# Reshaping a minibinder against a Kanagawavirus protein

The surface this binder covers is a stretch of beta sheet with a helix alongside it, where aromatic side chains lie among acidic ones. It belongs to the modifier of suppressor tRNAs from Kanagawavirus, and the sequence used here may be one domain of that protein.

Target: MTKLFPDDIANLRLLGYLVSNKEGQTYVENDKYVIEEDFEQWHLYIIHENSYEFLDAFTSVYNAVDYIKDVLE

Starting binder, 93 residues: GLRLTPRDRELAPVAVVRAELVAEFNRALARTFELRAEEAENGPTPAIEAEIAELYAFMRERFDLMEELDGRNPGLADFGRRVTKAAVRRARQ

Predicted structure:
């Protein structure tokens, strides 16, 4: 499920993410990661100084957040 | 480390293919960043924009192939994530 309801947005903001919409796509990001809604999934990238690196795609934004917590941090 | 089940052993060769798709995706993505930097310095051209469009199409194909592999091989994505987690933990020690 890729649609975010207001409660989802509030939860993500409490976890420290900025939630925005650009060119019809939703972005959930902080200073280290971008979680981009695209193709009905959530694409997780690591932010580097001059580039992004794609890691994986998830069917739920919460799965991407959990991956950050469990695998990357 | 990582303890492999019989199912994990069946998934391992498919996981290699999936990892190759991720690597191909990232090479294309890195190239788009190089081209965008060139545009920022020298201005956009039709040739640069065409190459970027081709790279995005290539990336979409790689993503679609990853989705197909995941759909045909239950547990593949989860297995790959377990392997990555183990590798990250080893690298931090």
């Amino acid at each position: 499920m890729t649609k975010l309801f207001p409660d989802d947005i509030a939860n993500l903001r409490l976890l420290g993410y900025l939630v925005s919409n650009k060119e019809g796509q939703t972005y959930v990001e902080n200073d280290k990661y971008v979680i981009e809604e695209d193709f009905e999934q959530w694409h997780l990238y690591i932010i580097h100084e001059n580039s992004y690196e794609f890691l994986d795609a998830f069917t739920s934004v919460y799965n991407a957040v959990d991956y950050i917590k469990d695998v990357l941090e | 480390g990582l303890r492999l089940t019989p199912r994990d052993r069946e998934l391992a060769p498919v996981a290699v293919v999936r990892a190759e798709l991720v690597a191909e995706f990232n090479r294309a993505l890195a190239r788009t960043f190089e081209l965008r930097a060139e545009e920022a310095e020298n201005g956009p051209t039709p040739a640069i924009e065409a190459e970027i469009a081709e790279l995005y199409a290539f990336m979409r194909e790689r993503f679609d192939l990853m989705e197909e592999l995941d759909g045909r091989n239950p547990g593949l994505a989860d297995f790959g994530r377990r392997v990555t987690k183990a590798a990250v933990r080893r690298a931090r020690q």

The binder has three helices. The first lies across the target's strand residues Y52, F54 and D56, the second meets F39 and H43, and the third reaches Y67, V71 and the end of the target chain. Each variant is built from the best design so far, the incumbent, and compared with it. All structures and binding effects here are computed, and none has been measured.

## L4M and D70I

With the binder swaps L4M and D70I, the modelled interaction gets stronger. Position 4 is in a loop and position 70 is in helix 2, and neither keeps in touch with the target before or after, so contacts do not explain the gain. Both swaps carry forward.

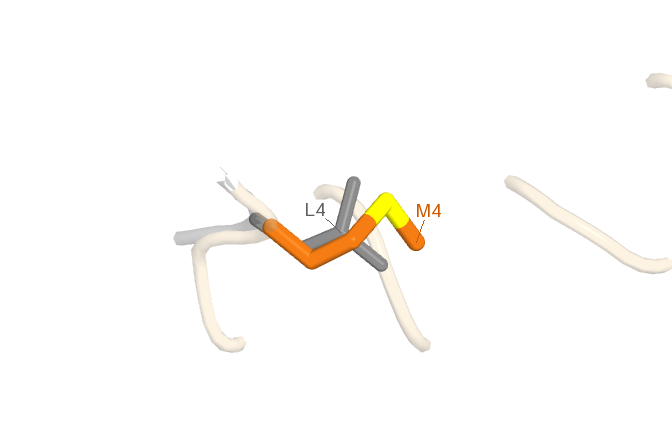
L4M, with no target residue near enough to draw; close-ups show the old side chain in gray, the new one in orange and target residues in blue. Throughout, dashed lines are the polar contacts of just the one model drawn; the text counts only contacts that most of the models share.

## R18Y

R18Y, in helix 1, is computed to be unfavorable. The arginine forms a salt bridge with the target's D56, which tyrosine only grazes. A neutral ring is probably a poor substitute for a positive charge beside this carboxylate, and R18 stays.

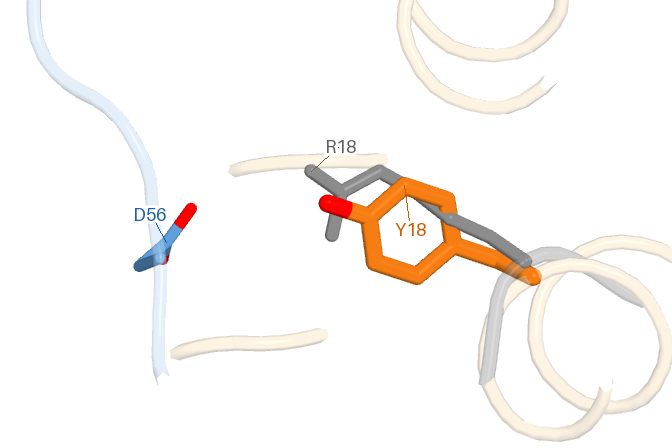
R18Y beside the target's D56.

## M4L

Restoring leucine with M4L leaves the predicted binding about level. Neither loop residue engages the target. The incumbent keeps M4, though the tie suggests that D70I supplied the earlier gain.

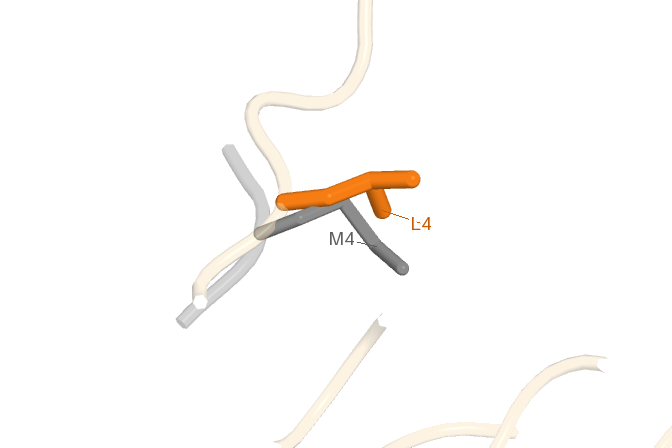
M4L, with no target residue within drawing range.

## F33R and R60Y

The variant carrying F33R and R60Y scores far below the incumbent. F33, in helix 1, rests against the target's S51 and Y52, while R60, in helix 2, leans on its F39. After the swaps, the binder cannot be placed reliably, so there are no new contacts to interpret. Either swap could be responsible, and both are dropped.

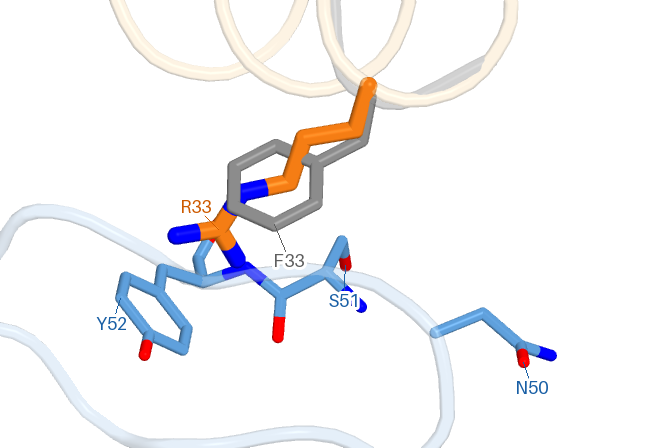
F33R laid onto the earlier design's pose, with target residues N50, S51 and Y52.

## R81M

R81M makes the modelled interaction much weaker. From helix 3, the arginine pairs with the target's D56, hydrogen-bonds to its A57 backbone and lies against its F58 and Y67. Methionine keeps the aromatic contacts but can make neither polar one, which likely accounts for much of the loss.

The binder's K85 gains a salt bridge with the target's D70, but binder residues F63, K85 and R92 each give up a contact. R81 remains.

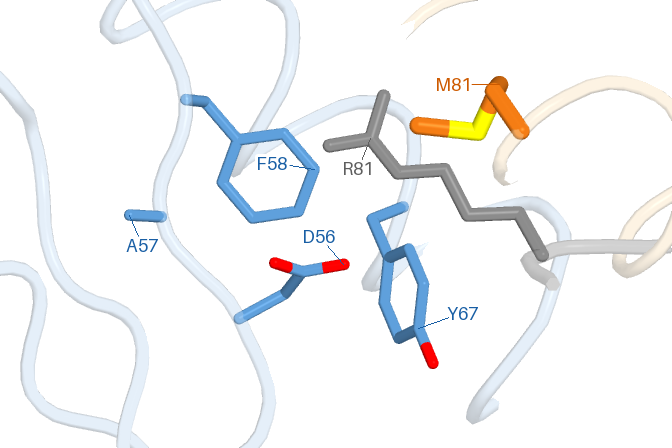
R81M among the target's D56, A57, F58 and Y67.

## N26I and F63N

Together, N26I and F63N are computed to be highly unfavorable. N26, in helix 1, touches the target's E53 and F54 and hydrogen-bonds to the F54 backbone. F63, in helix 2, sits against the target's H43, F54 and A57.

Isoleucine lacks the hydrogen-bonding amide, and asparagine lacks the broad ring. The variant has no dependable binding geometry and is set aside, with the two swaps' effects unseparated.

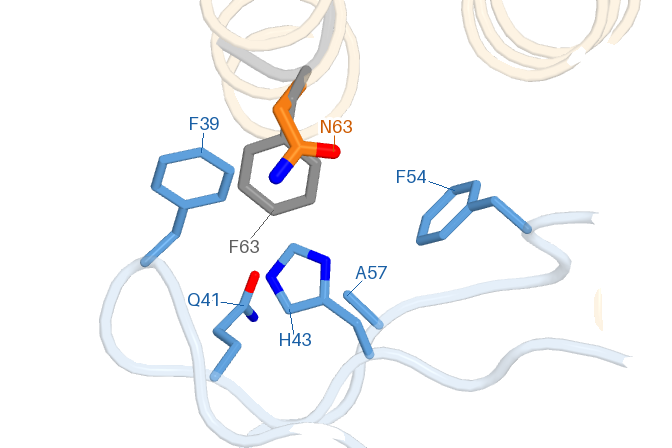
F63N overlaid on the earlier design's pose, with the target's F39, Q41, H43, F54 and A57.

## M59K

M59K, in helix 2, scores above the incumbent. Methionine has no lasting contact with the target, whereas lysine lies along its F39. The binder's F25 and Y56 also meet that ring now, and Y56 gains a hydrogen bond to the target's D38.

Lysine plausibly suits this spot because it offers a hydrocarbon stem to the ring and a positive tip to an acidic neighborhood. K59 joins the incumbent.

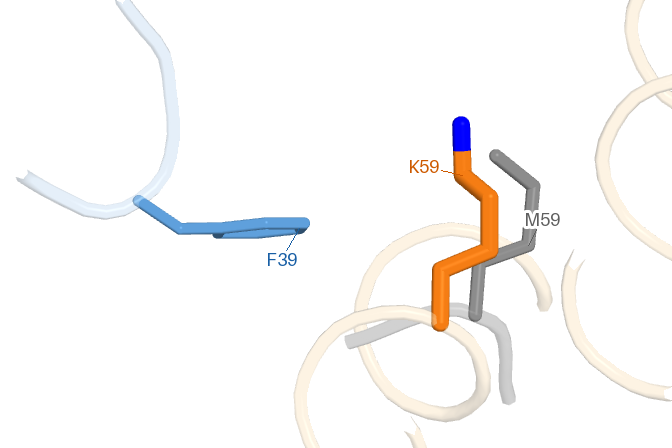
M59K next to the target's F39.

## G71R

The binder swap G71R makes little difference to the modelled interaction. Neither glycine nor arginine at this helix 2 position holds on to the target, so an extra positive charge does not seem to be enough by itself. The glycine stays.

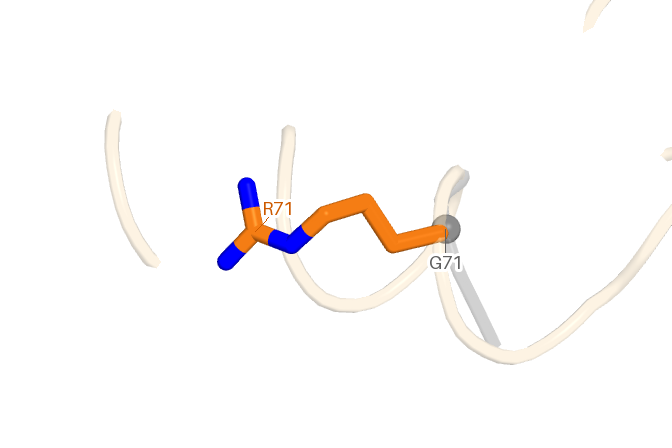
G71R, with no target residue close enough to show.

## F33T

F33T scores about even with the incumbent. The ring's contacts with the target's S51 and Y52 give way to a faint touch on its N50. The binder's L29 also loses the target's Y52, and F63 loses F54.

F33 is retained, but its contacts appear dispensable. A residue can sit in an interface without contributing much to it.

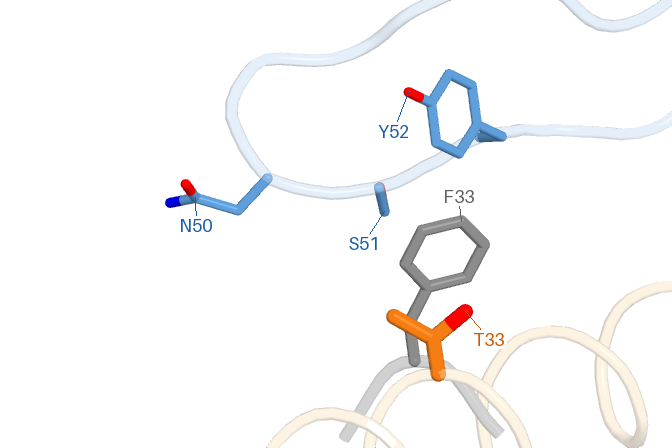
F33T near target residues N50, S51 and Y52.

## R18H and A30D

Combining R18H and A30D in helix 1 sharply weakens the predicted binding. Histidine gives up the salt bridge to the target's D56. Aspartate brushes the target's S51 and Y52, where alanine made no regular contact.

The binder's R81, whose contacts vary between models, picks up D56 and F58, while R60 loses a salt bridge with the target's E40. The missing arginine is a reasonable suspect, but the added acid may also matter. Neither swap is kept.

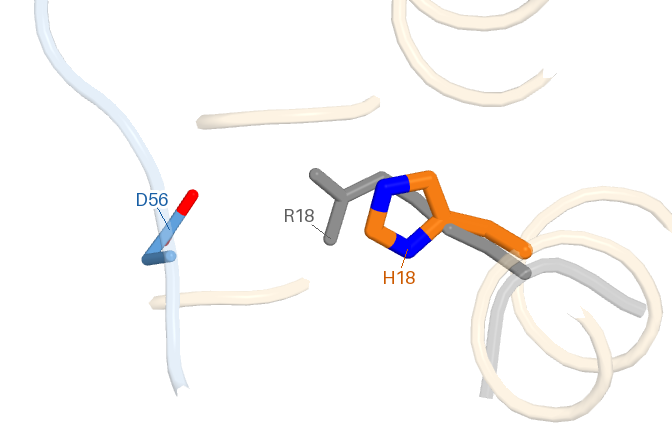
R18H with the target's D56.

## Y56R

The binder swap Y56R is computed to be favorable. In helix 2, tyrosine hydrogen-bonds to the target's D38 and rests on its F39. Arginine keeps the ring contact and turns the hydrogen bond into a salt bridge, so the gain probably comes from adding a complementary charge without sacrificing packing. This variant becomes the incumbent.

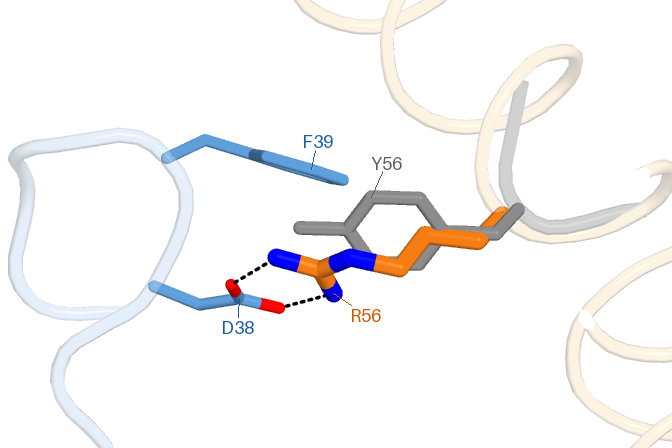
Y56R alongside the target's D38 and F39.

## F63M and R81L

With F63M and R81L, the modelled interaction gets far weaker. Methionine keeps the phenylalanine's contacts with the target's Q41, H43, F54 and A57 but loses F39. Leucine touches the target's Y67, as R81 does in this incumbent, and adds V71. Elsewhere, the binder's F33 slips off S51 and its K85 off V71.

The result echoes R81M, another loss of charge at that position, but it cannot be assigned to either swap. Both are discarded.

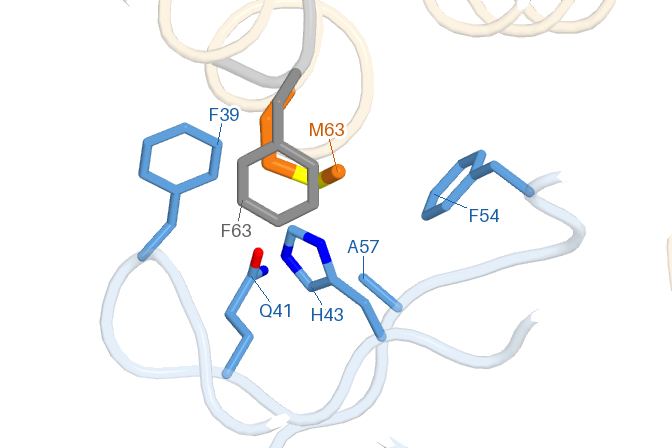
F63M amid the target's F39, Q41, H43, F54 and A57.

## T84F

T84F, in helix 3, scores below the incumbent. Threonine touches only the target's V71, while phenylalanine reaches Y67 and L72 as well. The binder's R81 gains the target's D56 and F58, but V88 loses L72 and F63 loses F54.

The larger ring may nudge the binder out of its fit, so that new contacts come at the expense of existing ones. T84 is kept.

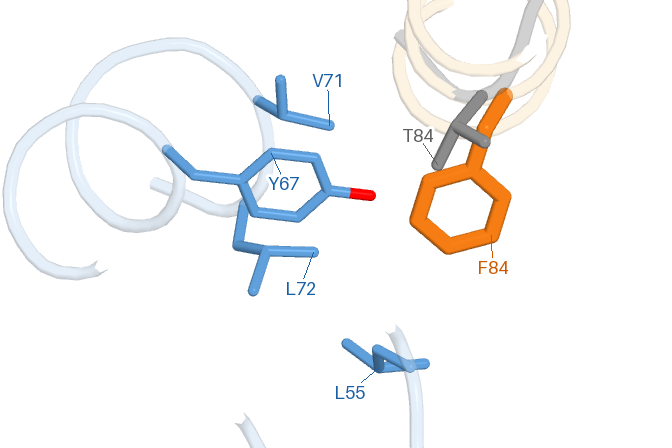
T84F with target residues L55, Y67, V71 and L72.

## R18S

Predicted binding falls steeply with R18S. Serine is short and neutral, and the salt bridge to the target's D56 disappears. The binder's F63 also loses the target's F54. R81 takes up D56 and F58, apparently without compensating.

Tyrosine, histidine and serine all lose this bridge, and each appears in a lower-scoring variant, which points to a need for a long, positive side chain. R18 stays.

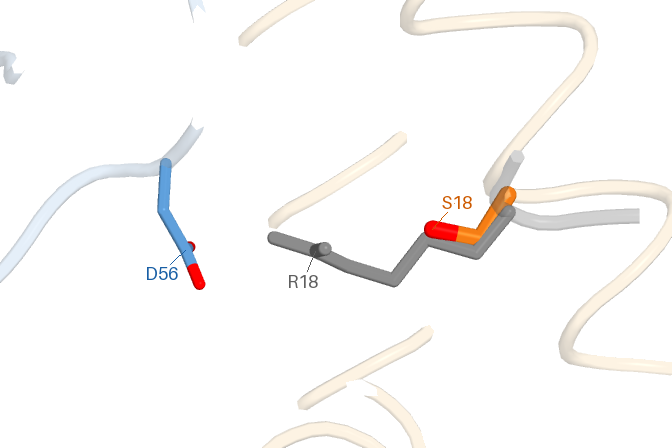
R18S opposite the target's D56.

## R56E

Reversing the charge with R56E is computed to be very unfavorable. Glutamate keeps neither the salt bridge to the target's D38 nor the contact with its F39. The binder's F25 and K59 also lose F39, and V22 loses F54, although R81 again gains D56 and F58.

Repulsion from D38 is the likely cause, fitting the predicted order at this position: arginine, then tyrosine, then glutamate. The incumbent keeps R56.

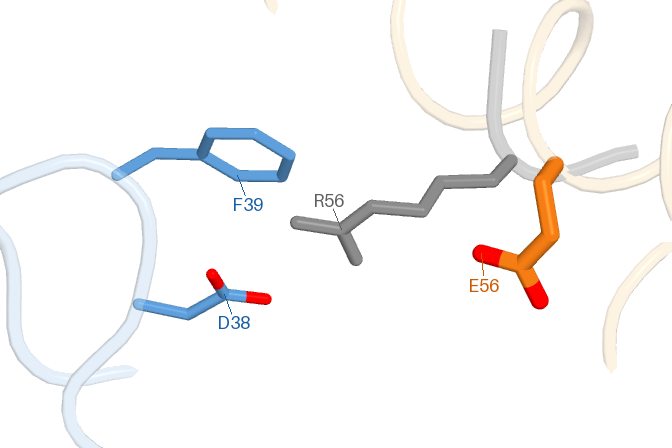
R56E by the target's D38 and F39.

## N26E

N26E lands far below the incumbent in predicted binding. Asparagine nestles against the target's E53 and F54 and hydrogen-bonds to the F54 backbone. With glutamate, the binder's placement becomes too uncertain to read contacts from.

Glutamate is longer, cannot donate a hydrogen bond and would bring a negative charge near E53. Isoleucine, tried earlier alongside F63N, also lacks the amide, so that group may be what the site needs. N26 is retained.

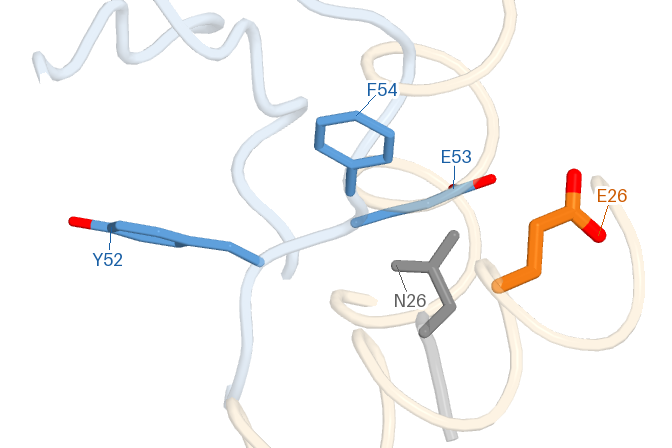
N26E superimposed on the earlier design's pose, with the target's Y52, E53 and F54.

## E34Q

E34Q leaves the modelled interaction essentially unchanged. This helix 1 position has no persistent partner on the target with either side chain, and removing its charge seems not to matter. E34 stays.

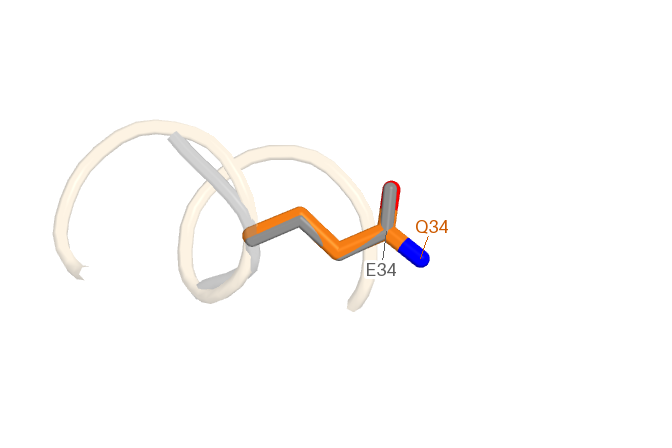
E34Q, with no target residue near enough to appear.

## The resulting design

The best design overall carries L4M, Y56R, M59K and D70I. It scores far above the starting binder, and its interface is predicted with confidence.

Final binder: GLRMTPRDRELAPVAVVRAELVAEFNRALARTFELRAEEAENGPTPAIEAEIAELRAFKRERFDLMEELIGRNPGLADFGRRVTKAAVRRARQ

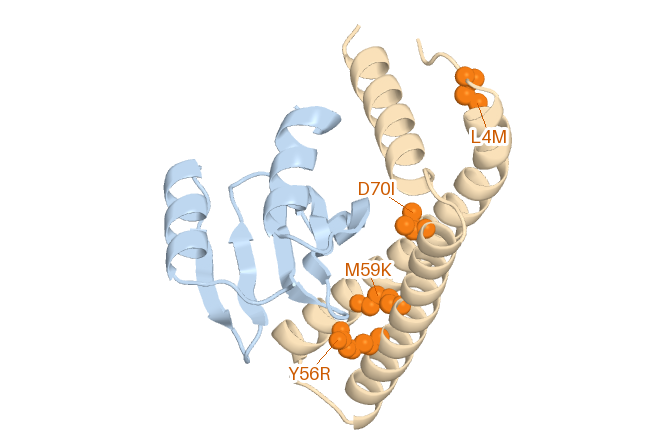
The whole final complex, with the target in pale blue, the binder in pale orange and side chains that differ from the start as orange spheres.

## What this target wants

The predictions favor long, positive side chains facing the target's acids: binder R18 at D56 and binder R56 at D38, with K59 beside F39. They also favor arginine at binder position 81, even though its polar contacts come and go, and asparagine at 26, against the target's F54 backbone.

The binder's V22, F25, F63 and M66 supply hydrophobic cover for the target's F54, with F25 and F63 also reaching F39. None is swapped alone, so their individual worth is uncertain. Helix 3 meets the target's V71, L72 and E73 through T84, K85, V88 and R92. Binder positions 4, 33, 34 and 71 each tolerate the single swap tried, and isoleucine at 70 appears helpful for reasons the contacts do not reveal.

The predictions argue against neutral residues at binder positions 18 and 81, glutamate at 26 or 56, and a bulky ring at 84.